Variants of an antibody Fv against Bowman-Birk type proteinase inhibitor A4

The starting design was an antibody Fv with no reliable placement on its target, Bowman-Birk type proteinase inhibitor A4 from Hyacinthus orientalis. All structures, and the binding outcomes drawn from them, were computed rather than measured.

Target: WPPVEGRPSCKRCGACTRMWPPEANRCVCDDIVPQCHEGCSKCEKVDTRSGKPLYQCQSFEYYNCAA

Starting design: VH: EVQLVESGGGLVQPGGSLRLSCAASGFTFSFYAMNWVRQAPGKGLEWVGEIFNEPDDYTTHYAESVKGRFTISRDDSKNSLYLQMNSLKTEDTAVYYCARIDFGIGRRSGYRYSDDPWGQGTTVTVSS VL: DIVMTQTPLSLSVTPGQPASISCKSSQSLLYSNGKNLLNWVLQKPGQSPQRLIYEASNRDSGVPDRFSGSGSGTDFTLKISRVEAEDVGVYYCMQLGPLITFGQGTKLEIK

Here is the predicted structure of the unmutated complex.
């Protein structure tokens, strides 16, 4: 797995894999953002009815999850 | 609402086979590892095994008591988890639960839907 | 395999009195971000198991605040500050390391 220091931040990590050790896990980030981070392999538009397009990265990626 | 519903339990003779199913709804099934847990009559909970999701290549792990006899599989297109039980023994008699048991690491605080749902169970009786 | 040992295995409590359940693991359950991979699960009579406490000390949504979890590493405690009739059932600790294992269970009854 990639070094922890280089990982994108995620405020609300959702589903995570169950690998051991903990640093080996990828998660789906539940954050709704104006633009997915560069490493996101599945960026999906979320219909918020706000008139602005917002997105969620729905792929399992290596994040630094907020505590 | 999140639901897990087991089926396929019944009466089987020692040495026989049985396949259990678990139908999932109300959550993105393919995002989660899934587990089987059993409970013999009047006894405690015993973990049977786990199947990971696609990012972990659907890797399986089993309790030593069932290794080589039981096989866990899943079909993400059908939101379904399976337990194939072969070479059944009387000590396999139990209620079998499917469960989503989430690994808390990497989860952010304060967001819902990590309640680790369990199904209602299906009864397997292995008796001659 | 990580062995989980609960004490006591049976507990009879007068309504309104406190209850305490101990869980000890054969190995540390503390992971790299400072959190313990230890849950508490309740199985009420005739029901499926349900999670009460995750990561040793966090109550699930809808769990009354009379339930509290504490401990770290290998020693964990579930406390009920004031037992009510609805609290009857079997309490299990479970660890979520490389493999999942349960304690033997503690049956809580009303005296």
């Amino acid at each position: 797995w990639p070094p922890v220091e280089g990982r994108p931040s995620c405020k609300r990590c959702g589903a995570c894999t169950r690998m051991w050790p903990p640093e080996a896990n990828r998660c789906v980030c539940d954050d709704i953002v104006p633009q997915c981070h560069e490493g996101c392999s599945k960026c999906e538009k979320v219909d918020t009815r706000s008139g602005k397009p917002l997105y969620q990265c729905q792929s399992f990626e290596y994040y630094n999850c907020a505590a | 609402e999140v639901q897990l519903v087991e089926s396929g339990g019944g009466l089987v003779q020692p040495g026989g086979s049985l396949r259990l199913s678990c139908a999932a709804s109300g959550f993105t099934f393919s995002f989660y590892a899934m587990n089987w847990v059993r409970q013999a009559p009047g006894k405690g909970l015993e973990w049977v095994g786990e199947i990971f999701n696609e990012p972990d290549d659907y890797t399986t792990h089993y309790a030593e008591s069932v290794k080589g006899r039981f096989t866990i599989s899943r079909d993400d297109s059908k939101n379904s988890l399976y337990l194939q039980m072969n070479s059944l023994k009387t000590e396999d008699t139990a209620v079998y639960y499917c469960a989503r048991i989430d690994f808390g690491i990497g989860r952010r605080s304060g967001y819902r839907y990590s309640d680790d749902p369990w199904g209602q169970g299906t009864t397997v009786t292995v008796s001659s | 395999d990580i062995v989980m040992t609960q004490t006591p295995l049976s507990l009879s409590v007068t309504p309104g009195q406190p209850a305490s359940i101990s869980c000890k693991s054969s190995q540390s359950l503390l992971y790299s971000n400072g959190k313990n991979l230890l849950n508490w699960v309740l199985q009420k009579p005739g029901q499926s198991p349900q999670r009460l406490i995750y990561e040793a000390s966090n109550r699930d949504s809808g769990v009354p605040d009379r339930f509290s979890g504490s401990g770290s590493g290998t020693d964990f405690t579930l406390k009920i500050s004031r037992v009510e009739a609805e609290d009857v059932g079997v309490y299990y600790c479970m660890q979520l390391g490389p493999l999942i294992t349960f304690g033997q269970g503690t049956k809580l009854e009303i005296k």

Binder residues are marked HC (heavy chain) or LC (light chain) and numbered sequentially along each chain; unmarked residues belong to the target. Each variant was made from and compared with the working design, the best up to that point.

1. HC F103T and HC S109Y in CDR-H3 were combined with LC L96Q in CDR-L3. The original residues had no assignable contacts. What followed for predicted binding was no net effect. The placement remained uncertain, and the starting design was kept.

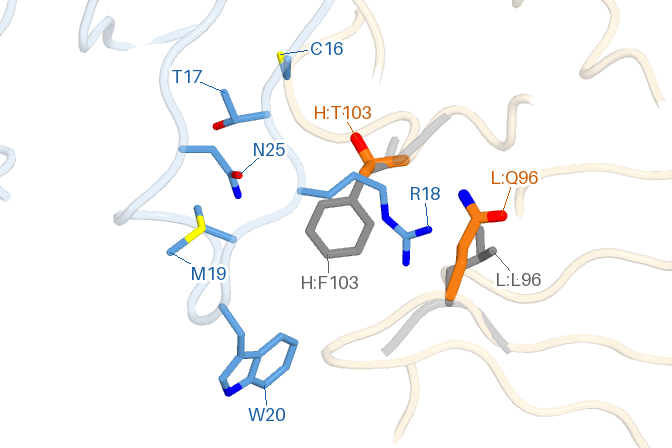
HC F103T and LC L96Q are shown with target Cys16 to Trp20 and Asn25 (old side chains gray, new orange, target blue). In every panel, a dashed line is a polar contact in that particular model; some don't hold up in repeat predictions, and the text doesn't count them.

2. HC F31R put a charge in CDR-H1, and HC G104L added bulk to CDR-H3, both at sites without defined contacts. The computed outcome was negative for binding. With the Fv still unplaced, no contact could explain the decline.

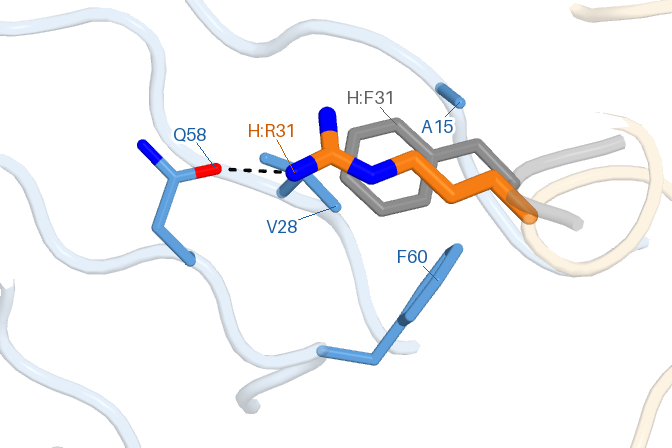
HC F31R is shown with target Ala15, Val28, Gln58 and Phe60.

3. HC F31R was paired with HC D115S, which removed an acidic CDR-H3 side chain with no known partner. The predicted binding outlook was negative. Again, the structure was too uncertain to suggest why.

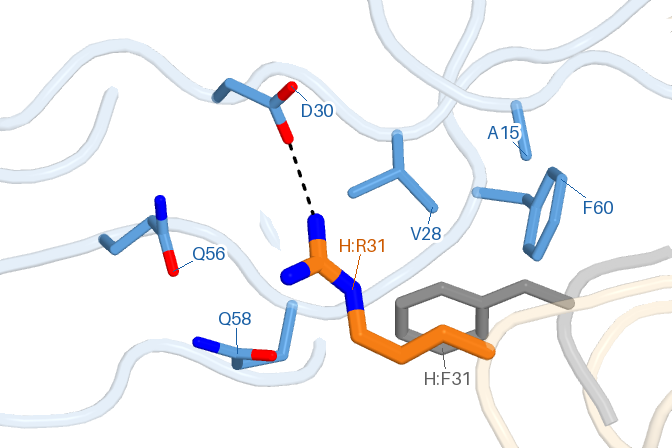
HC F31R is shown with target Ala15, Val28, Asp30 and Phe60.

4. HC F31R and HC F52K exchanged two phenylalanines without defined contacts, in CDR-H1 and CDR-H2, for basic residues. The predicted hold on the target tightened greatly, and this became the working design. The Fv now had a definite position: HC Arg31 lay against Ala15, Val28 and Phe60 and hydrogen-bonded to Gln58. HC Lys52 contacted Arg18 and Met19 and bonded to the Arg18 backbone despite the nearby like charge. Because HC F31R had not sufficed in variants 2 and 3, the lysine or the pairing probably mattered.

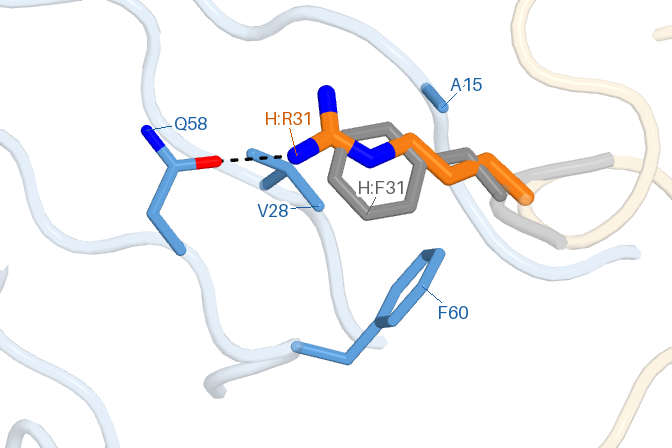
HC F31R is shown with target Ala15, Val28, Gln58 and Phe60.

5. HC R31Y replaced the partner of Gln58, while LC G97I and LC I100Y altered CDR-L3 residues that grazed Arg18. The variant showed reduced predicted binding. HC Tyr31 kept the nonpolar contacts but not the hydrogen bond, LC Ile97 met Trp20, and LC Tyr100 found no lasting partner. The Arg18 salt bridge moved from HC Glu50 to HC Asp102. Either that rearrangement or the missing Gln58 bond may have been responsible.

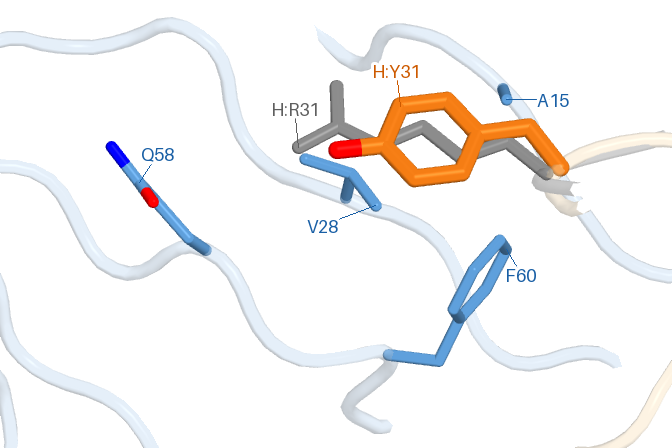
HC R31Y is shown with target Ala15, Val28, Gln58 and Phe60.

6. HC R31D reversed the charge beside Val28 and Gln58, and HC S109G trimmed a residue with no stable contact. What followed for predicted binding was probably impairment. HC Asp31 retained Ala15 and Phe60 but seemed too short to reach Val28 or Gln58. HC Gly109 only brushed Ala67, and new contacts elsewhere in CDR-H3 apparently did not compensate.

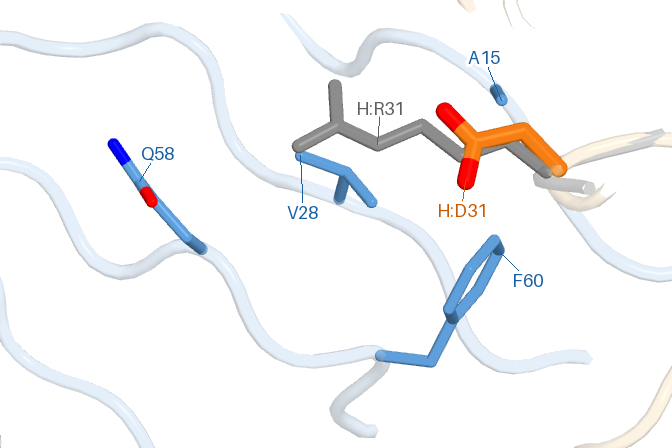
HC R31D is shown with target Ala15, Val28, Gln58 and Phe60.

7. HC P55Y replaced a CDR-H2 proline that rested on Thr17 and Phe60, its backbone bonded to Arg26. HC F103Q removed a ring from Arg18 and Trp20. The computed outcome was strongly negative for binding, and the Fv lost its defined position. Tyrosine may have been too bulky for the proline site, although the mutations were not separated.

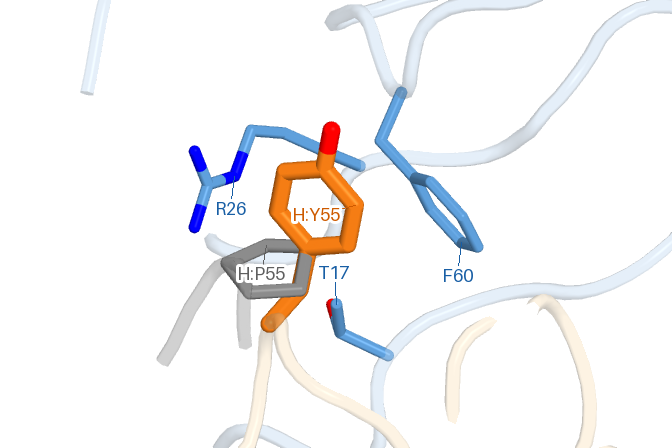
HC P55Y is shown with target Thr17, Arg26 and Phe60.

8. HC R31W replaced the arginine bonded to Gln58, and LC L96H changed a leucine that skimmed Arg18 and Trp20. The predicted binding outlook was negative. HC Trp31 covered Ala15, Val28 and Phe60, and the LC His96 backbone bonded to Arg18. As with tyrosine and aspartate, the Gln58 bond disappeared, suggesting that covering this patch was not enough.

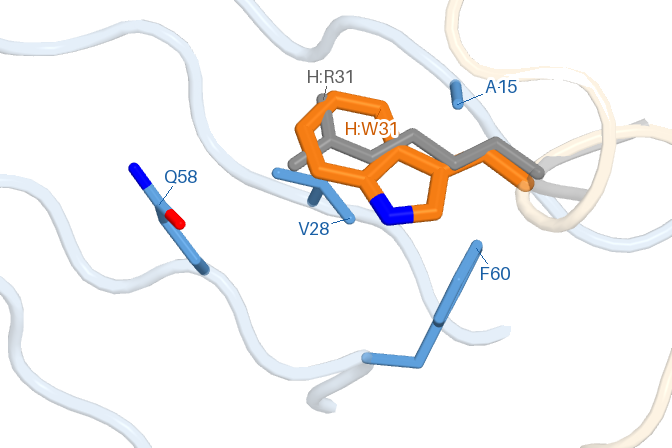
HC R31W is shown with target Ala15, Val28, Gln58 and Phe60.

9. HC F103T shrank the residue lying against Arg18 and Trp20, and HC G104L enlarged its unengaged neighbor. The modelled hold tightened, and both mutations were carried forward. HC Thr103 and the LC Gly97 backbone hydrogen-bonded to Arg18, while HC Leu104 settled against Cys16 and Asn25. Each mutation had appeared in an unsuccessful early variant, so these polar and packing gains may have required an already positioned Fv.

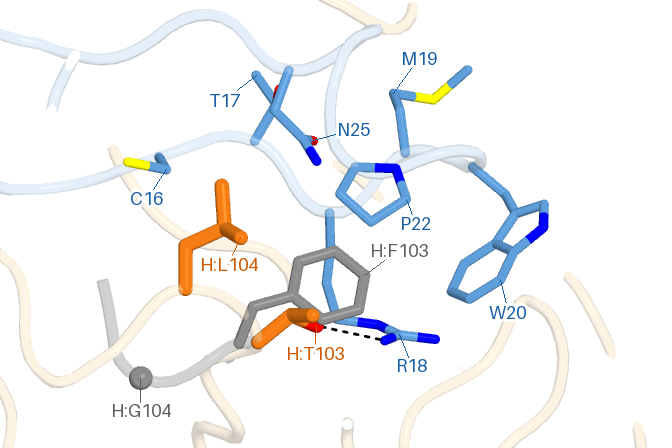
HC F103T and HC G104L are shown with target Cys16, Arg18, Trp20 and Asn25.

10. HC N53I altered a residue at the edge of Thr17 and Phe60. HC D56N neutralized an aspartate that contacted Thr17 and Met19 and formed a salt bridge with Arg26. The variant showed reduced predicted binding. HC Ile53 packed more closely and HC Asn56 kept its packing, but the salt bridge vanished, as did LC backbone bonds to Arg18. The added nonpolar contact probably could not replace the charge pair.

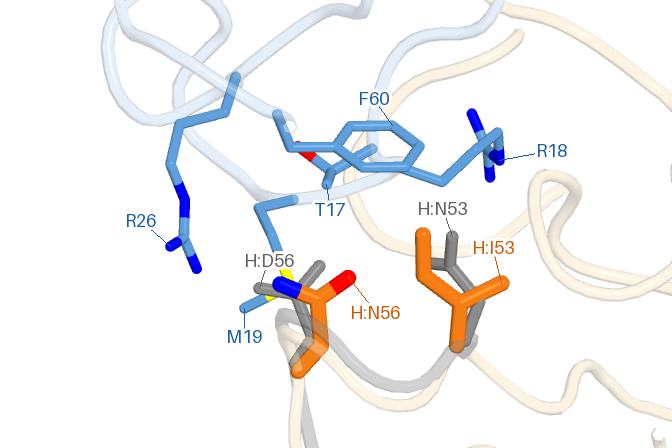
HC D56N and HC N53I are shown with target Thr17, Met19, Arg26 and Phe60.

11. HC T103Q lengthened a hydrogen-bond partner of Arg18, HC S114A changed a residue with no lasting contact, and LC L37Y altered a CDR-L1 leucine against Trp20. What followed for predicted binding was enhancement, and all three entered the working design. HC Gln103 lay along Arg18 and bonded to Asn25, LC Tyr37 spanned Trp20 and Pro22, and HC Ala114 stayed unengaged. LC Tyr31 gained Pro21 and replaced LC Ser32 in bonding to Glu23. Broader coverage of this stretch plausibly helped, though no single mutation could be credited.

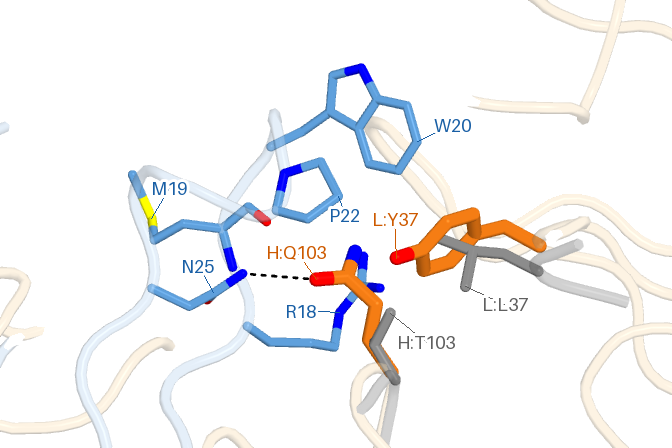
HC T103Q and LC L37Y are shown with target Arg18, Trp20, Pro22 and Asn25.

12. HC P55V replaced the proline on Thr17 and Phe60, and HC Y113E replaced a tyrosine that touched Gly14 and bonded to Asp30. The computed outcome was flat for binding, and neither was retained. HC Val55 preserved the proline's contacts, including the backbone bond to Arg26, so a compact substitute seemed acceptable. HC Glu113 disengaged at little apparent cost.

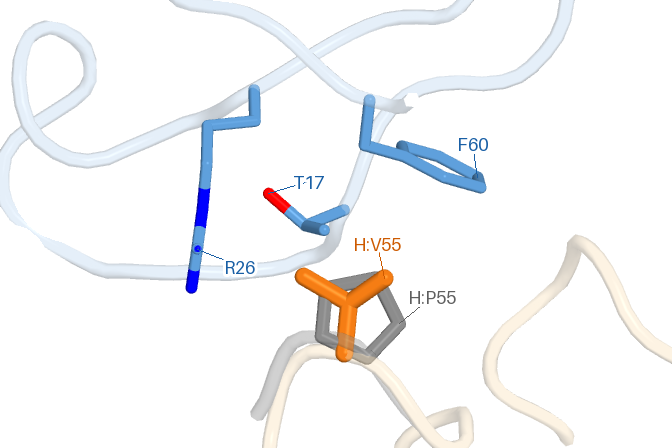
HC P55V is shown with target Thr17, Arg26 and Phe60.

13. HC K52F, HC D56N and LC Y37V changed the respective partners of the Arg18 backbone, Arg26, and Trp20 with Pro22. The predicted binding outlook was strongly negative, and the Fv could no longer be placed reliably. Losing a hydrogen-bond donor, a charge and an aromatic surface together probably removed too much support.

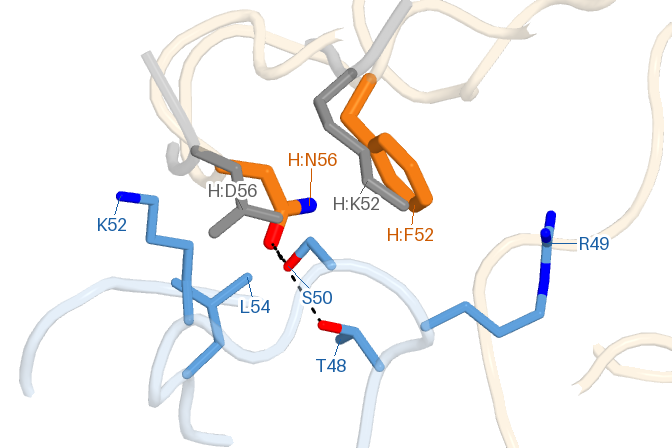
HC D56N and HC K52F are shown with target Thr48, Arg49, Ser50 and Leu54, the old binder overlaid on the new pose.

14. LC G97L added a side chain where glycine had lightly touched Arg18 and Trp20, and LC P98R replaced a proline resting on Trp20. The predicted hold loosened greatly. Both new residues contacted Trp20, but HC Gln103 switched its bond from Asn25 to Arg18, and HC Glu50 lost its packing against Arg18. Extra bulk or positive charge may have disturbed this region, although the contacts did not explain so large a loss.

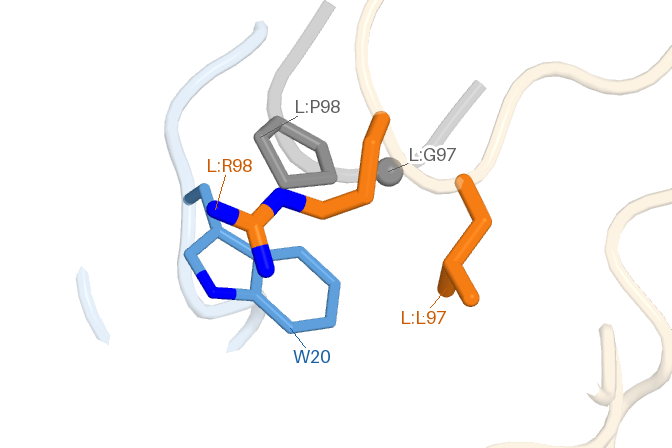
LC P98R and LC G97L are shown with target Trp20.

15. HC K52S shortened the lysine that reached Met19 and the Arg18 backbone, and HC R108L replaced an arginine against Ala67. The variant showed sharply reduced predicted binding. HC Ser52 scarcely reached Arg18, HC Leu108 lay on Arg12 and Cys13, and HC Arg31 and HC Pro55 each lost some packing. Serine was probably too short to supply the backbone bond, consistent with an anchoring role for lysine.

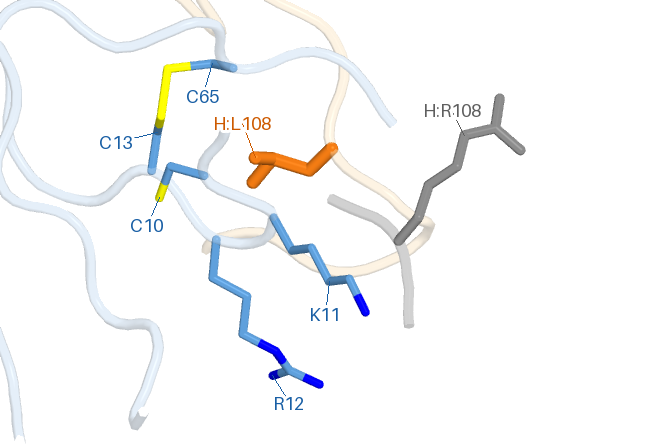
HC R108L is shown with target Cys10 to Cys13 and Cys65, the old binder overlaid on the new pose.

16. HC Y111N and HC Y113S removed tyrosines that both bonded to Asp30 and touched Arg12 and Gly14, respectively. What followed for predicted binding was no net effect, and the working design stood. Neither new residue held a contact, while HC Ile105 gained Asn25 and HC Arg107 gained Ala66. The tyrosine contacts thus appeared dispensable or replaceable.

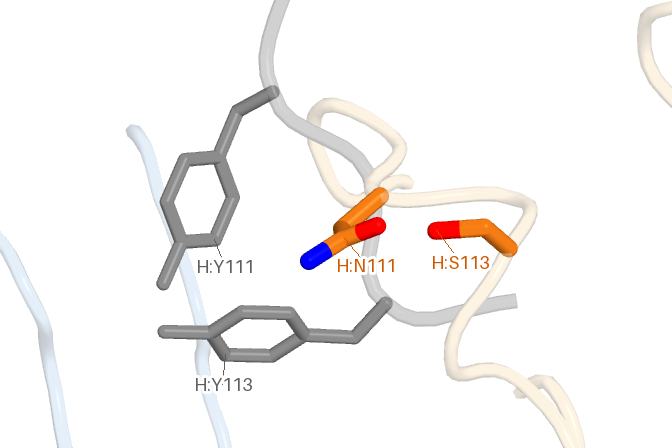
HC Y111N and HC Y113S are shown with the old binder overlaid on the new pose and no target residue near enough to draw.

17. HC P55M, HC L104K and HC R107Y changed the residues lying, respectively, on Thr17 and Phe60, on Cys16 and Asn25, and against the Cys13 and Gly14 backbone. The computed outcome was strongly negative for binding. HC Met55 kept its packing, but its backbone bond to Arg26 and the HC Asp56 salt bridge were lost. HC Lys104 moved to Ala67, and HC Tyr107 to Asn64 and Cys65. Both the release of Arg26 and the shift of CDR-H3 may have contributed.

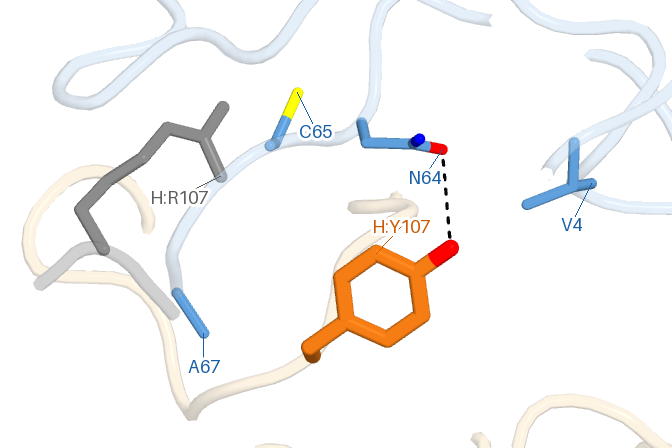
HC R107Y is shown with target Val4, Asn64, Cys65 and Ala67, the old binder overlaid on the new pose.

Variant 11 was the best design overall, with a confidently modelled interface and far better predicted binding than the start. It carried HC F31R, HC F52K, HC F103Q, HC G104L, HC S114A and LC L37Y.

Final design: VH: EVQLVESGGGLVQPGGSLRLSCAASGFTFSRYAMNWVRQAPGKGLEWVGEIKNEPDDYTTHYAESVKGRFTISRDDSKNSLYLQMNSLKTEDTAVYYCARIDQLIGRRSGYRYADDPWGQGTTVTVSS VL: DIVMTQTPLSLSVTPGQPASISCKSSQSLLYSNGKNYLNWVLQKPGQSPQRLIYEASNRDSGVPDRFSGSGSGTDFTLKISRVEAEDVGVYYCMQLGPLITFGQGTKLEIK

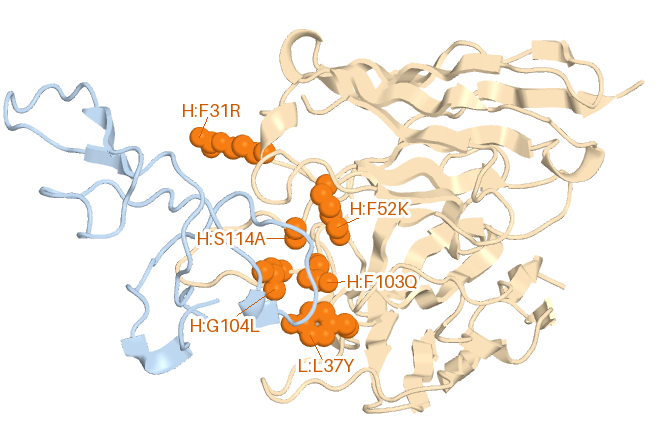
The final complex is shown with the target pale blue, the binder pale orange and side chains differing from the start as orange spheres.

The predictions favored a binder that surrounded the target segment from Ala15 to Arg26, although every mutation was tested alongside others. Long basic side chains suited HC 31, for packing on Val28 and Phe60 while bonding to Gln58, and HC 52, for reaching the Arg18 backbone. Acidic residues at HC 50 and HC 56 paired with Arg18 and Arg26. The preferred design also had a compact residue at HC 55, a polar one at HC 103, leucine at HC 104, and tyrosines at LC 31 and LC 37 over Trp20 and Pro22. The tyrosines facing Asp30 mattered less. The predictions disfavored variants with aromatic or acidic residues at HC 31, phenylalanine or serine at HC 52, large residues at HC 55, a neutral HC 56, or added bulk at LC 97 and LC 98.